# Reworking a nanobody against a YlbF family regulator

Target, a YlbF family regulator from an Eubacteriaceae bacterium: MYVYDKANELARAIKESKEYIAMQEAKEAVAAKSEYMDMVKEFMKAQINIQTMTMMGSEVDEGTKEGFNALYTSVMNVEACRKYIEAQNIFGRMIQDVYQIIGDAGDIMNEIFKDMMGEAN

Starting nanobody, numbered sequentially along the chain shown: QVQLVESGGGLVQPGGSLRLSCVDSRSISGIYDLNWYRQAPGKERELVAALYFFGRTDYADSVKGRFTISRDNAKNTVYLQMRDLKPEDTAVYYCNLLLGLFSPYTPWGQGTQVTVSS

Modelled complex:
């Protein structure tokens, strides 16, 4: 039970972090205008799509790149959208660092990933 | 399959400079954050420099003003320019991409050793 007590403490610390609070405040500003939230969602879907294509070894055609660049420019020119996307990314880094700490401590997950990635190559 | 490869480390005297490189043929502007971490013997791995996909950079306080992260999209390469190196900078340096919520754990590569000693 000791490890689960520490996990709950970590969860509370995350919710109290400046990164989390900043992200939630920026989200509220975007959510106040439904079209802004839609713009952010479309940008994130496009970003994830390109990430998936490159992980699979696929080349990203010029049409897809042009569409993404247009979305990027459009969403980042709206201050509320830009602030939310930036804040979410900064929070995401904190979360990723926590995941890496936990994964490094487990070591078994790291070895499993290395084996799976090596076999894929 | 995808693996980031760090290079450019070595032995250098205090006050010296090194430029680390990290090659990723999949890097596309606006898609990933690019990061450098380091781990000294007996210490936890720490973030040294970040280049966010939106162009912002962040640095650990211990390296501000001495280290610069940058990207050359034509070469699919991320650089960490290290100047005024100190013995405290001795560590294995790692690069990675921030993949967001789809991959909560990213396996570390071999890294590149930086040793600063007189």
């Amino acid at each position: 039970m000791y490890v689960y007590d520490k996990a709950n403490e970590l969860a509370r610390a995350i919710k109290e972090s400046k990164e989390y609070i900043a992200m939630q405040e920026a989200k509220e500003a975007v959510a106040a205008k439904s079209e802004y939230m839609d713009m952010v969602k479309e940008f994130m879907k496009a970003q994830i799509n390109i990430q998936t294509m490159t992980m699979m070894g696929s080349e990203v055609d010029e049409g897809t790149k042009e569409g993404f660049n247009a979305l990027y420019t459009s969403v980042m020119n709206v201050e509320a959208c830009r602030k939310y996307i930036e804040a979410q990314n900064i929070f995401g880094r904190m979360i990723q660092d926590v995941y890496q700490i936990i994964g490094d401590a487990g070591d078994i997950m790291n070895e499993i990933f290395k084996d799976m990635m090596g076999e894929a190559n | 399959q995808v693996q980031l490869v760090e290079s450019g480390g070595g032995l250098v005297q205090p006050g010296g400079s090194l430029r680390l490189s990290c090659v990723d043929s999949r890097s596309i502007s606006g898609i990933y954050d690019l990061n450098w971490y380091r781990q000294a013997p007996g210490k936890e791995r720490e973030l040294v420099a970040a280049l966010y996909f939106f162009g912002r950079t962040d640095y650990a306080d211990s390296v501000k003003g001495r280290f610069t992260i940058s990207r050359d999209n034509a070469k699919n390469t991320v650089y960490l320019q290290m100047r005024d190196l100190k013995p405290e900078d001795t560590a294995v340096y790692y690069c990675n991409l921030l993949l967001g919520l789809f991959s909560p754990y990213t396996p570390w590569g071999q890294g590149t050793q930086v040793t600063v000693s007189s």

Every structure and every ranking described here is a computed prediction, not a laboratory measurement.

## 1. Asparagine 35 to glycine, tyrosine 52 to valine, phenylalanine 53 to glutamine

The first baseline is the starting nanobody. Its Asn35, in CDR1, hydrogen-bonds to the target's Arg93. In CDR2, Tyr52 packs against target Ile90 and Arg93 and also hydrogen-bonds to Arg93, while Phe53 sits among target Phe43, Tyr72, Ile85 and Asn89. All three change together.

Toward the target, this candidate is predicted to be a much weaker binder, so the baseline stands. The model finds no dependable placement for it, which leaves no new contacts to read. One plausible reason is polarity: glutamine is a poor substitute for phenylalanine beside Phe43 and Ile85.

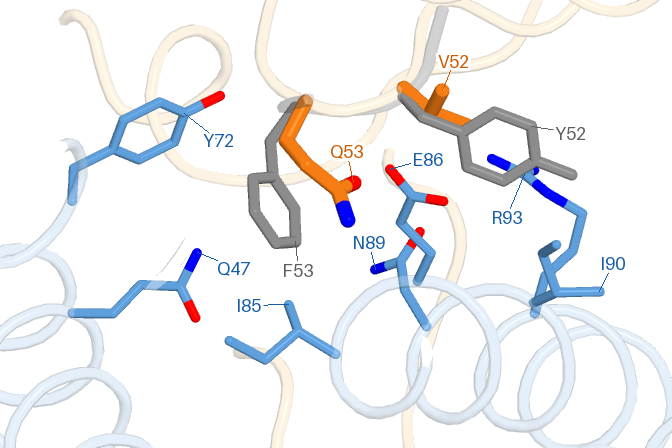
Close-up of phenylalanine 53 to glutamine and tyrosine 52 to valine, laid onto the earlier design's pose, with target residues including Tyr72, Ile85, Asn89 and Arg93. In every panel, a dashed line is a polar contact in that particular model; the description keeps to bonds found in a majority of the models.

## 2. Isoleucine 28 to leucine, aspartate 33 to glutamine, leucine 98 to methionine

In the baseline's CDR1, Ile28 packs on target Val60, and Asp33 makes a hydrogen bond to target Asn89 and a salt bridge with target Arg93. Leu98, in CDR3, packs on target Arg93 and Gln96.

This candidate shows much poorer predicted binding, and none of its changes is kept. Its modelled pose is too uncertain to say what the new side chains touch. The loss of charge at position 33 may matter, since neutral glutamine cannot form a salt bridge with Arg93.

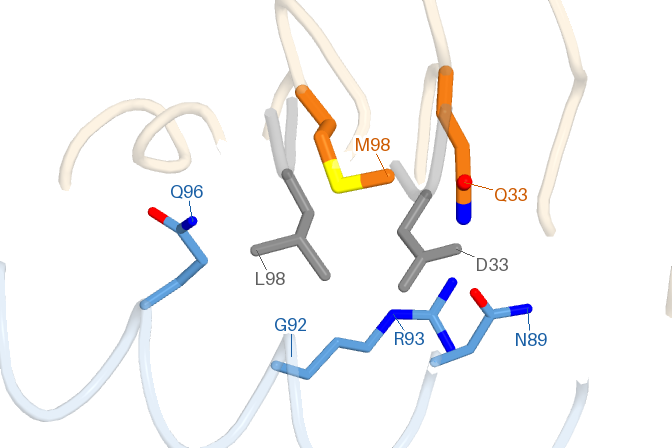
Close-up of leucine 98 to methionine and aspartate 33 to glutamine, with target residues Asn89, Gly92, Arg93 and Gln96.

## 3. Tyrosine 32 to arginine, phenylalanine 54 to leucine, threonine 106 to aspartate

Tyr32 in CDR1 packs on target Gln51 and hydrogen-bonds to target Thr54. Phe54 in CDR2 lies against target Met76, Glu86 and Asn89. In CDR3, the backbone of Thr106 hydrogen-bonds to target Gln100.

The modelled complex suggests that these changes, taken together, loosen binding to the target by a wide margin. The baseline is unchanged. No reliable pose emerges, so the replacements' contacts remain unknown. The candidate gives up two aromatic side chains at once, which could cost it packing surface.

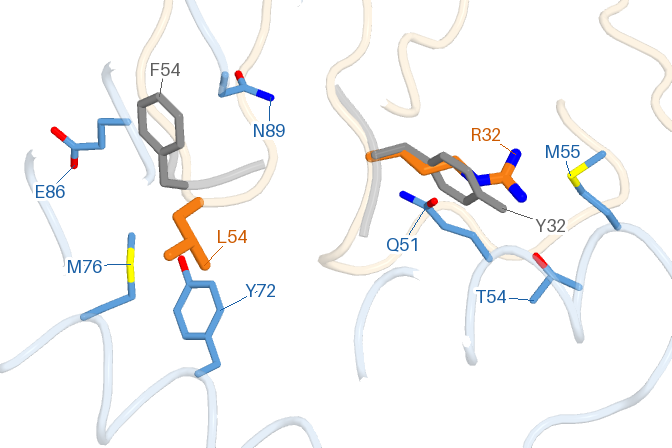
Close-up of phenylalanine 54 to leucine and tyrosine 32 to arginine, laid onto the earlier design's pose, with target residues including Gln51, Thr54, Met76 and Glu86.

## 4. Isoleucine 31 to asparagine, phenylalanine 54 to lysine, leucine 98 to tyrosine

Ile31 in CDR1 packs on target Gln47, Ile50, Gln51 and Phe68, and its backbone hydrogen-bonds to Gln47 and Gln51. Phe54 and Leu98 still make the contacts described above: Phe54 with target Met76, Glu86 and Asn89, Leu98 with target Arg93 and Gln96.

The effect on predicted target engagement is a large reduction relative to the baseline, which therefore stays. The model again offers no trustworthy interface. Polar asparagine probably suits the nonpolar surroundings of Ile50 and Phe68 less well than isoleucine does.

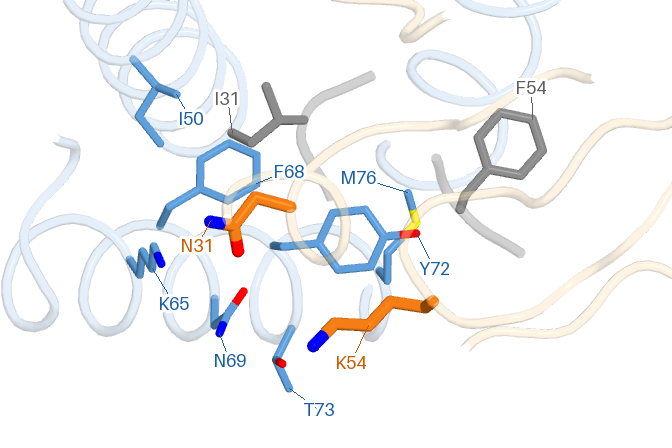
Close-up of isoleucine 31 to asparagine and phenylalanine 54 to lysine, with target residues including Ile50, Phe68, Tyr72 and Met76.

## 5. Glycine 30 to arginine, asparagine 35 to aspartate, leucine 98 to glutamine

Gly30 in CDR1 has no side chain to offer, but its backbone hydrogen-bonds to target Gln47. Asn35 hydrogen-bonds to target Arg93, and Leu98 packs on target Arg93 and Gln96.

Toward the target, this candidate is predicted to be the stronger binder. All three changes carry forward into a new baseline. Arg30 keeps the backbone bond to Gln47, adds a hydrogen bond to target Asn69 and packs on target Tyr72. Asp35 forms a salt bridge with Arg93, while Gln98 still packs on Arg93. Elsewhere, Tyr37 and Arg45 lose their polar contacts with target Asp97 and Asp104. Pairing opposite charges at Arg93 plausibly helps, though the three changes are not separated.

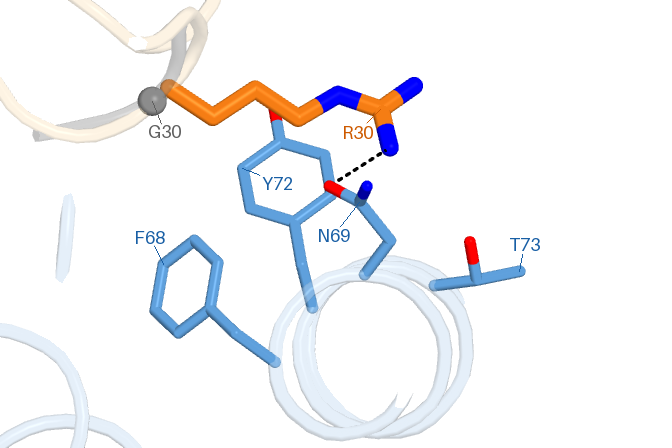
Close-up of glycine 30 to arginine, with target residues Phe68, Asn69, Tyr72 and Thr73.

## 6. Isoleucine 31 to leucine, arginine 56 to histidine, leucine 101 to proline

In the new baseline, Ile31 packs on target Ile50, Gln51 and Phe68, with a backbone hydrogen bond to Gln51. Arg56 in CDR2 only grazes target Ile90, and Leu101 in CDR3 packs on target Gly92.

This candidate shows far poorer predicted binding, and the baseline holds. Leu31 keeps only Phe68, His56 remains marginal, and Pro101 moves to target Asn89. Arg30 also loses its backbone bond to Gln47 and its packing on Tyr72. Leucine is as nonpolar as isoleucine, so polarity does not explain the drop; the lost contacts fit it without showing which change is responsible.

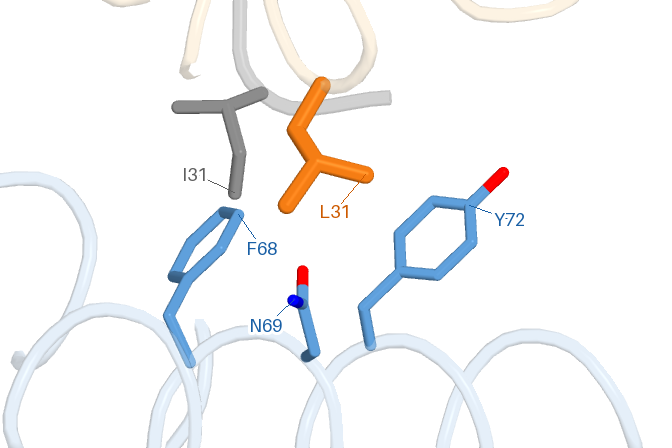
Close-up of isoleucine 31 to leucine, with the old binder laid onto the new pose and target residues Phe68, Asn69 and Tyr72.

## 7. Aspartate 35 to glutamate, tyrosine 52 to phenylalanine, proline 104 to tryptophan

Asp35 holds its salt bridge with target Arg93, and Tyr52 packs on the same arginine. Pro104, in CDR3, has only a marginal contact with target Gln96.

The modelled complex suggests that this combination greatly loosens binding to the target, so the baseline is retained. No confident arrangement is available to show the new contacts. Glutamate preserves the negative charge, so charge loss is not the explanation at position 35. Tryptophan's much greater bulk at position 104 may be hard to accommodate, but the candidate cannot isolate that.

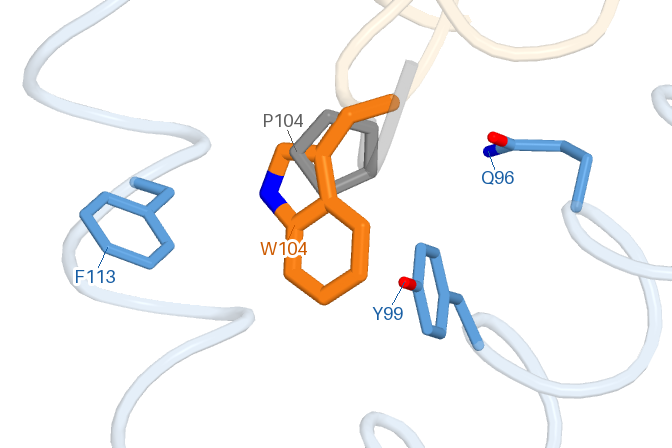
Close-up of proline 104 to tryptophan, with target residues Gln96, Tyr99 and Phe113.

## 8. Aspartate 33 to asparagine, phenylalanine 53 to tyrosine, serine 103 to valine

Asp33 hydrogen-bonds to target Asn89 and both packs on and forms a salt bridge with target Arg93. Phe53 sits among target Phe43, Gln47, Tyr72, Ile85 and Asn89. Ser103 in CDR3 makes slight contact with target Gln96.

Predicted target engagement is greatly reduced relative to the baseline, which remains in place. Asn33 keeps the bond to Asn89 but loses Arg93. Tyr53 gains hydrogen bonds to Gln47 and Asn89 while losing Ile85, and Val103 packs on target Met55. Extra polar contacts evidently do not rescue the prediction; losing the charge at position 33 is a likely contributor.

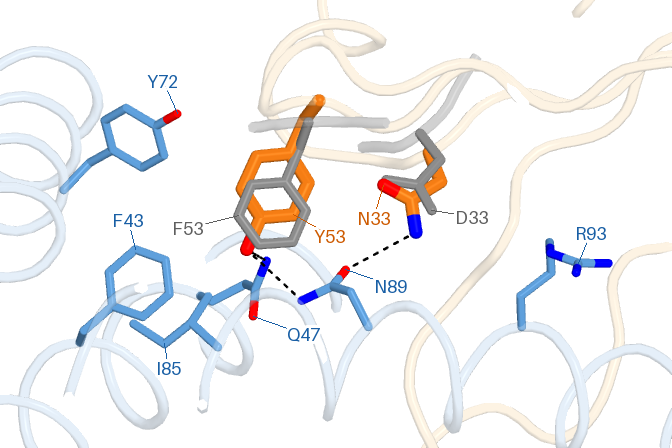
Close-up of phenylalanine 53 to tyrosine and aspartate 33 to asparagine, with target residues including Gln47, Ile85, Asn89 and Arg93.

## 9. Arginine 30 to glycine, aspartate 35 to asparagine, leucine 101 to phenylalanine

Two of these changes restore starting residues. Arg30 currently bonds to target Gln47 through its backbone, hydrogen-bonds to target Asn69 and packs on target Tyr72. Asp35 forms a salt bridge with target Arg93, and Leu101 packs on target Gly92.

Toward the target, this candidate is predicted to be the weaker binder, by a plain margin. The baseline keeps Arg30 and Asp35. Gly30 retains only the backbone bond, Asn35 has a hydrogen bond to Arg93 in place of the salt bridge, and Phe101 packs on target Ile48. The loss of charge pairing fits the result, although Phe101 clouds the comparison.

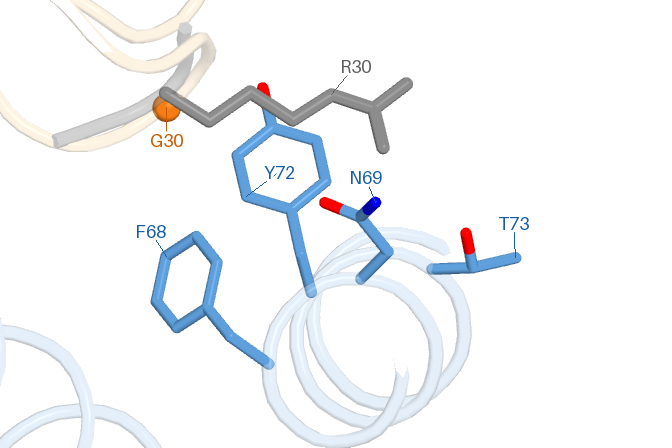
Close-up of arginine 30 to glycine, with target residues Phe68, Asn69, Tyr72 and Thr73.

## 10. Isoleucine 28 to leucine, alanine 50 to threonine, tyrosine 52 to arginine

Ile28 packs on target Val60. Ala50, in CDR2, lies at the edge of contact with target Arg93, and Tyr52 packs on that same arginine.

This candidate shows much poorer predicted binding, and nothing carries forward. The model does not settle on a usable pose. Placing Arg52 near Arg93 would bring two positive charges together, a plausible source of repulsion.

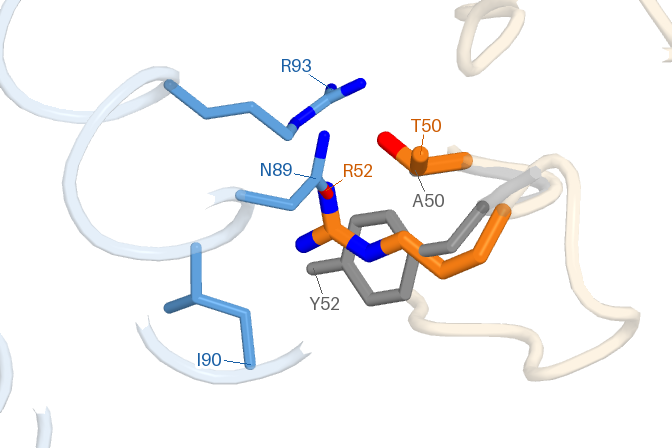
Close-up of tyrosine 52 to arginine and alanine 50 to threonine, laid onto the earlier design's pose, with target residues Asn89, Ile90 and Arg93.

## 11. Isoleucine 28 to leucine, phenylalanine 102 to proline, tyrosine 105 to arginine

Leucine returns at position 28, where Ile28 packs on target Val60. Phe102 and Tyr105, both in CDR3, have no steady contact with the target in the current baseline.

The modelled complex suggests that these changes together tighten binding to the target. All three join the baseline. Leu28 keeps Val60 and adds target Lys65, Pro102 packs on target Ile95 and Tyr99, and Arg105 still has no steady contact. Nonpolar proline is a reasonable neighbor for Ile95, but the gain belongs to the set. Leu28 was also present in two much weaker candidates, so it is not sufficient alone.

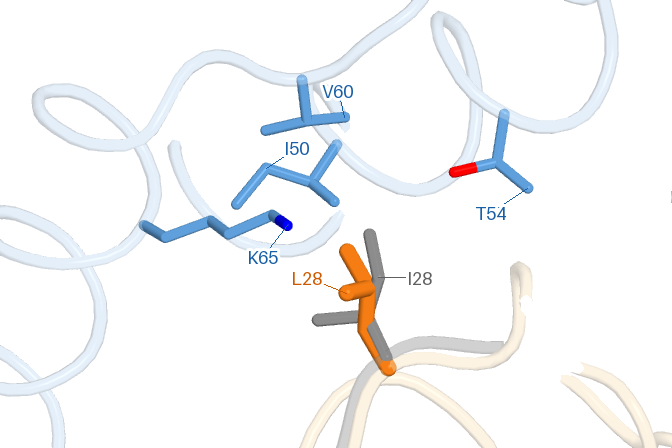
Close-up of isoleucine 28 to leucine, with target residues Ile50, Thr54, Val60 and Lys65.

## 12. Arginine 30 to isoleucine, aspartate 35 to tyrosine, tyrosine 52 to serine

Arg30 now packs on target Phe68 and Tyr72 and keeps its backbone bond to target Gln47. Asp35 pairs with target Arg93, on which Tyr52 also packs.

Relative to the baseline, predicted target engagement falls sharply, and the changes are dropped. The pose is too uncertain to assign new contacts. Tyrosine at position 35 removes a negative charge that faces Arg93, which may account for part of the loss.

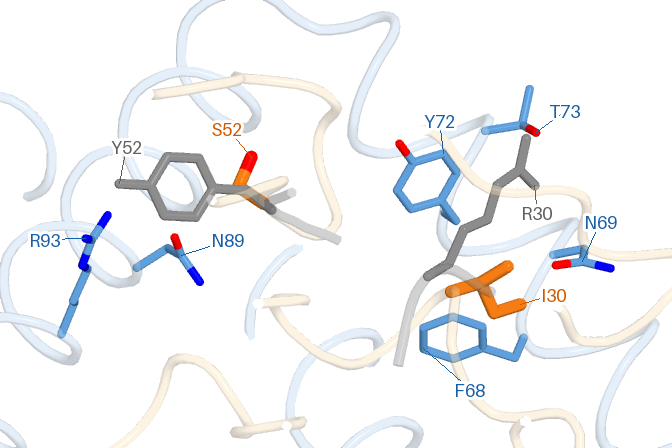
Close-up of arginine 30 to isoleucine and tyrosine 52 to serine, with target residues including Phe68, Tyr72, Asn89 and Arg93.

## 13. Tyrosine 32 to leucine, aspartate 33 to glutamate, phenylalanine 53 to serine

Tyr32 packs on target Gln51 and Thr54. Asp33 keeps its contacts with target Asn89 and Arg93, and Phe53 still fills the space among target Phe43, Gln47, Tyr72, Ile85 and Asn89.

Toward the target, this candidate is predicted to be a far weaker binder; the baseline stays. No new interface can be read with confidence. Glu33 retains the charge, so the more obvious liability is small, polar serine replacing a large aromatic at position 53.

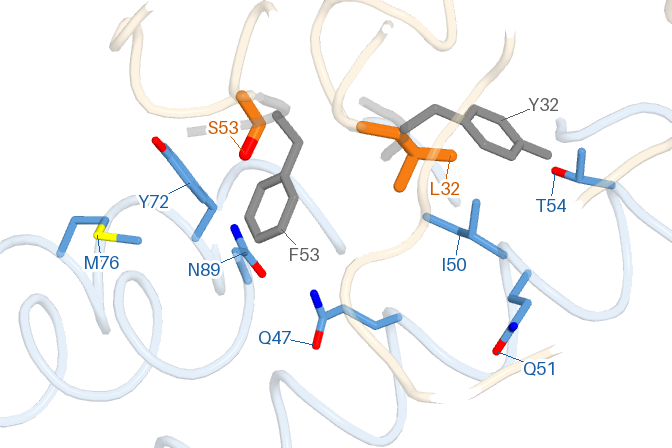
Close-up of phenylalanine 53 to serine and tyrosine 32 to leucine, with target residues including Gln47, Gln51, Thr54 and Tyr72.

## 14. Leucine 28 to phenylalanine, isoleucine 31 to lysine, glycine 100 to glutamine

Leu28 packs on target Val60 and Lys65. Ile31 packs on target Ile50, Gln51 and Phe68, with its backbone bonded to Gln51. Gly100, in CDR3, passes close to target Gln88, Asn89, Gly92 and Arg93 with only slight contact.

This candidate shows much poorer predicted binding and leaves the baseline intact. Its contacts cannot be assigned. A charged lysine is likely to be uncomfortable where isoleucine meets Ile50 and Phe68.

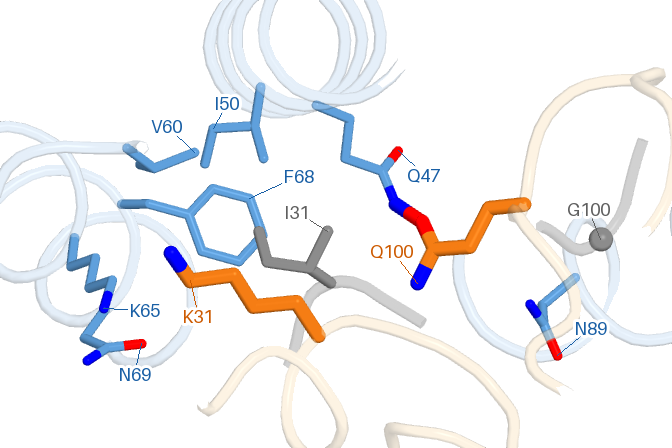
Close-up of isoleucine 31 to lysine and glycine 100 to glutamine, with target residues including Ile50, Lys65, Phe68 and Asn89.

## 15. Arginine 30 to aspartate, aspartate 33 to proline, glycine 100 to proline

Arg30 offers its backbone bond to target Gln47 and packing on target Phe68 and Tyr72. Asp33 engages target Asn89 and Arg93, and Gly100 skirts the target surface.

The modelled complex suggests that this set loosens binding to the target, plainly but not drastically. The baseline is kept. Asp30 gains a salt bridge with target Lys65, Pro33 packs only on Asn89, and Pro100 packs on target Gln47, Ile48 and Gln51. The whole pose shifts, so contacts cannot be compared one for one. Still, proline cannot replace the charge that Asp33 presents to Arg93.

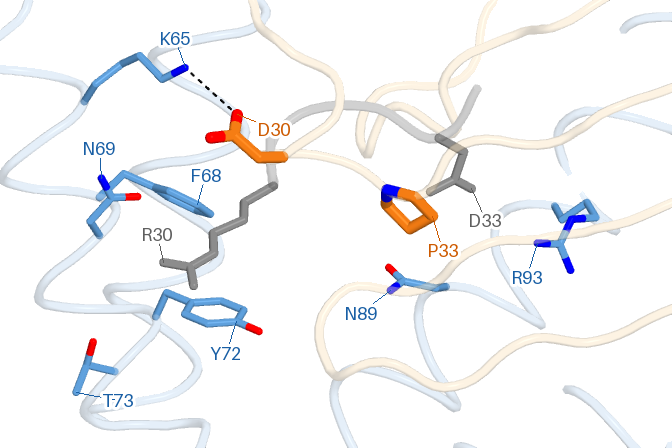
Close-up of arginine 30 to aspartate and aspartate 33 to proline, with target residues including Lys65, Tyr72, Asn89 and Arg93.

## 16. Arginine 30 to valine, arginine 56 to methionine, leucine 99 to asparagine

Arg30 has the same contacts as before. Arg56 barely reaches target Ile90, and Leu99, in CDR3, packs on target Gln51.

Predicted target engagement is reduced relative to the baseline, again by a plain margin, and the baseline remains. Val30 keeps Tyr72 but loses Gln47 and Phe68. Met56 gains packing on Ile90, while Asn99 has only faint contacts. Valine's smaller side chain may cover less of the target at position 30, though the other changes could contribute.

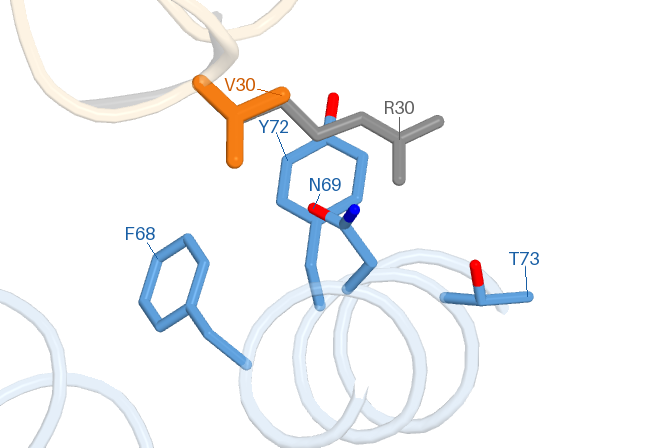
Close-up of arginine 30 to valine, with target residues Phe68, Asn69, Tyr72 and Thr73.

## 17. Aspartate 33 to proline, leucine 99 to glycine, glycine 100 to proline

Asp33 is bound to target Asn89 and Arg93, Leu99 packs on target Gln51, and Gly100 lies lightly against the target.

Toward the target, this candidate is predicted to be much the weaker binder, and the baseline is not replaced. Pro33 retains Asn89 but not Arg93, Gly99 has only a slight contact with target Gln96, and Pro100 packs on Gln51. Arg30 loses its contacts with Gln47, Phe68 and Tyr72. Losing both the charge at position 33 and the leucine side chain at position 99 fits the drop.

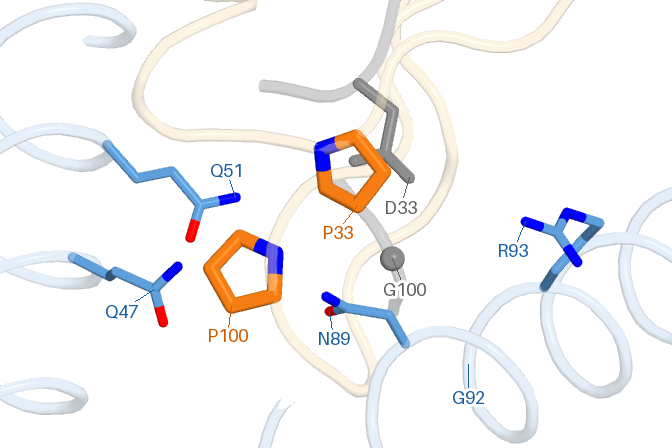
Close-up of aspartate 33 to proline and glycine 100 to proline, with target residues Gln47, Gln51, Asn89, Gly92 and Arg93.

## The best design overall

The best prediction is the baseline set by candidate 11, which carries Leu28, Arg30, Asp35, Gln98, Pro102 and Arg105. It ranks far above the starting nanobody, with moderate confidence in its modelled interface.

Final nanobody: QVQLVESGGGLVQPGGSLRLSCVDSRSLSRIYDLDWYRQAPGKERELVAALYFFGRTDYADSVKGRFTISRDNAKNTVYLQMRDLKPEDTAVYYCNLQLGLPSPRTPWGQGTQVTVSS

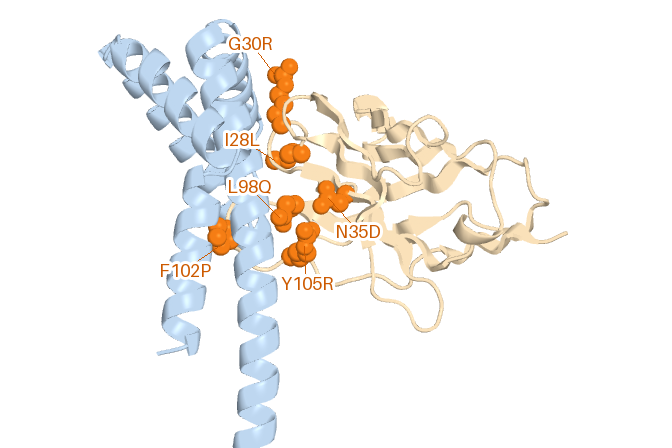
The whole final complex, with the target pale blue, the binder pale orange and the side chains that differ from the start shown as orange spheres.

## What this target wants from a binder

The predictions favor negative charge facing the target's Arg93, supplied by Asp33 and Asp35. Neutral replacements at either position accompany weaker predictions. Glutamate does too, so charge may not be enough, although it was never tested alone.

They also favor a large aromatic at position 53, among target Phe43, Tyr72 and Ile85. Glutamine, serine and even tyrosine appear only in much weaker candidates. Keeping Tyr32, Tyr52 and Phe54 is the cautious choice for the same reason. Position 31 favors isoleucine beside target Ile50 and Phe68; asparagine, lysine and leucine all coincide with large losses.

Arginine is the best-supported choice at position 30, near target Phe68 and Tyr72, since glycine, isoleucine, aspartate and valine all coincide with weaker predictions. Leu28, Gln98 and Pro102 belong to improved sets, but their separate contributions are unknown, and Arg105 has no steady contact to explain a benefit.

In CDR3, the predictions favor leaving Leu99, Gly100 and Leu101 alone. The main things to avoid are a positive charge near Arg93, polar or charged side chains in the nonpolar patches, and the loss of aspartate at positions 33 and 35. Because every candidate combines three changes, single changes at these positions would be the most informative next test.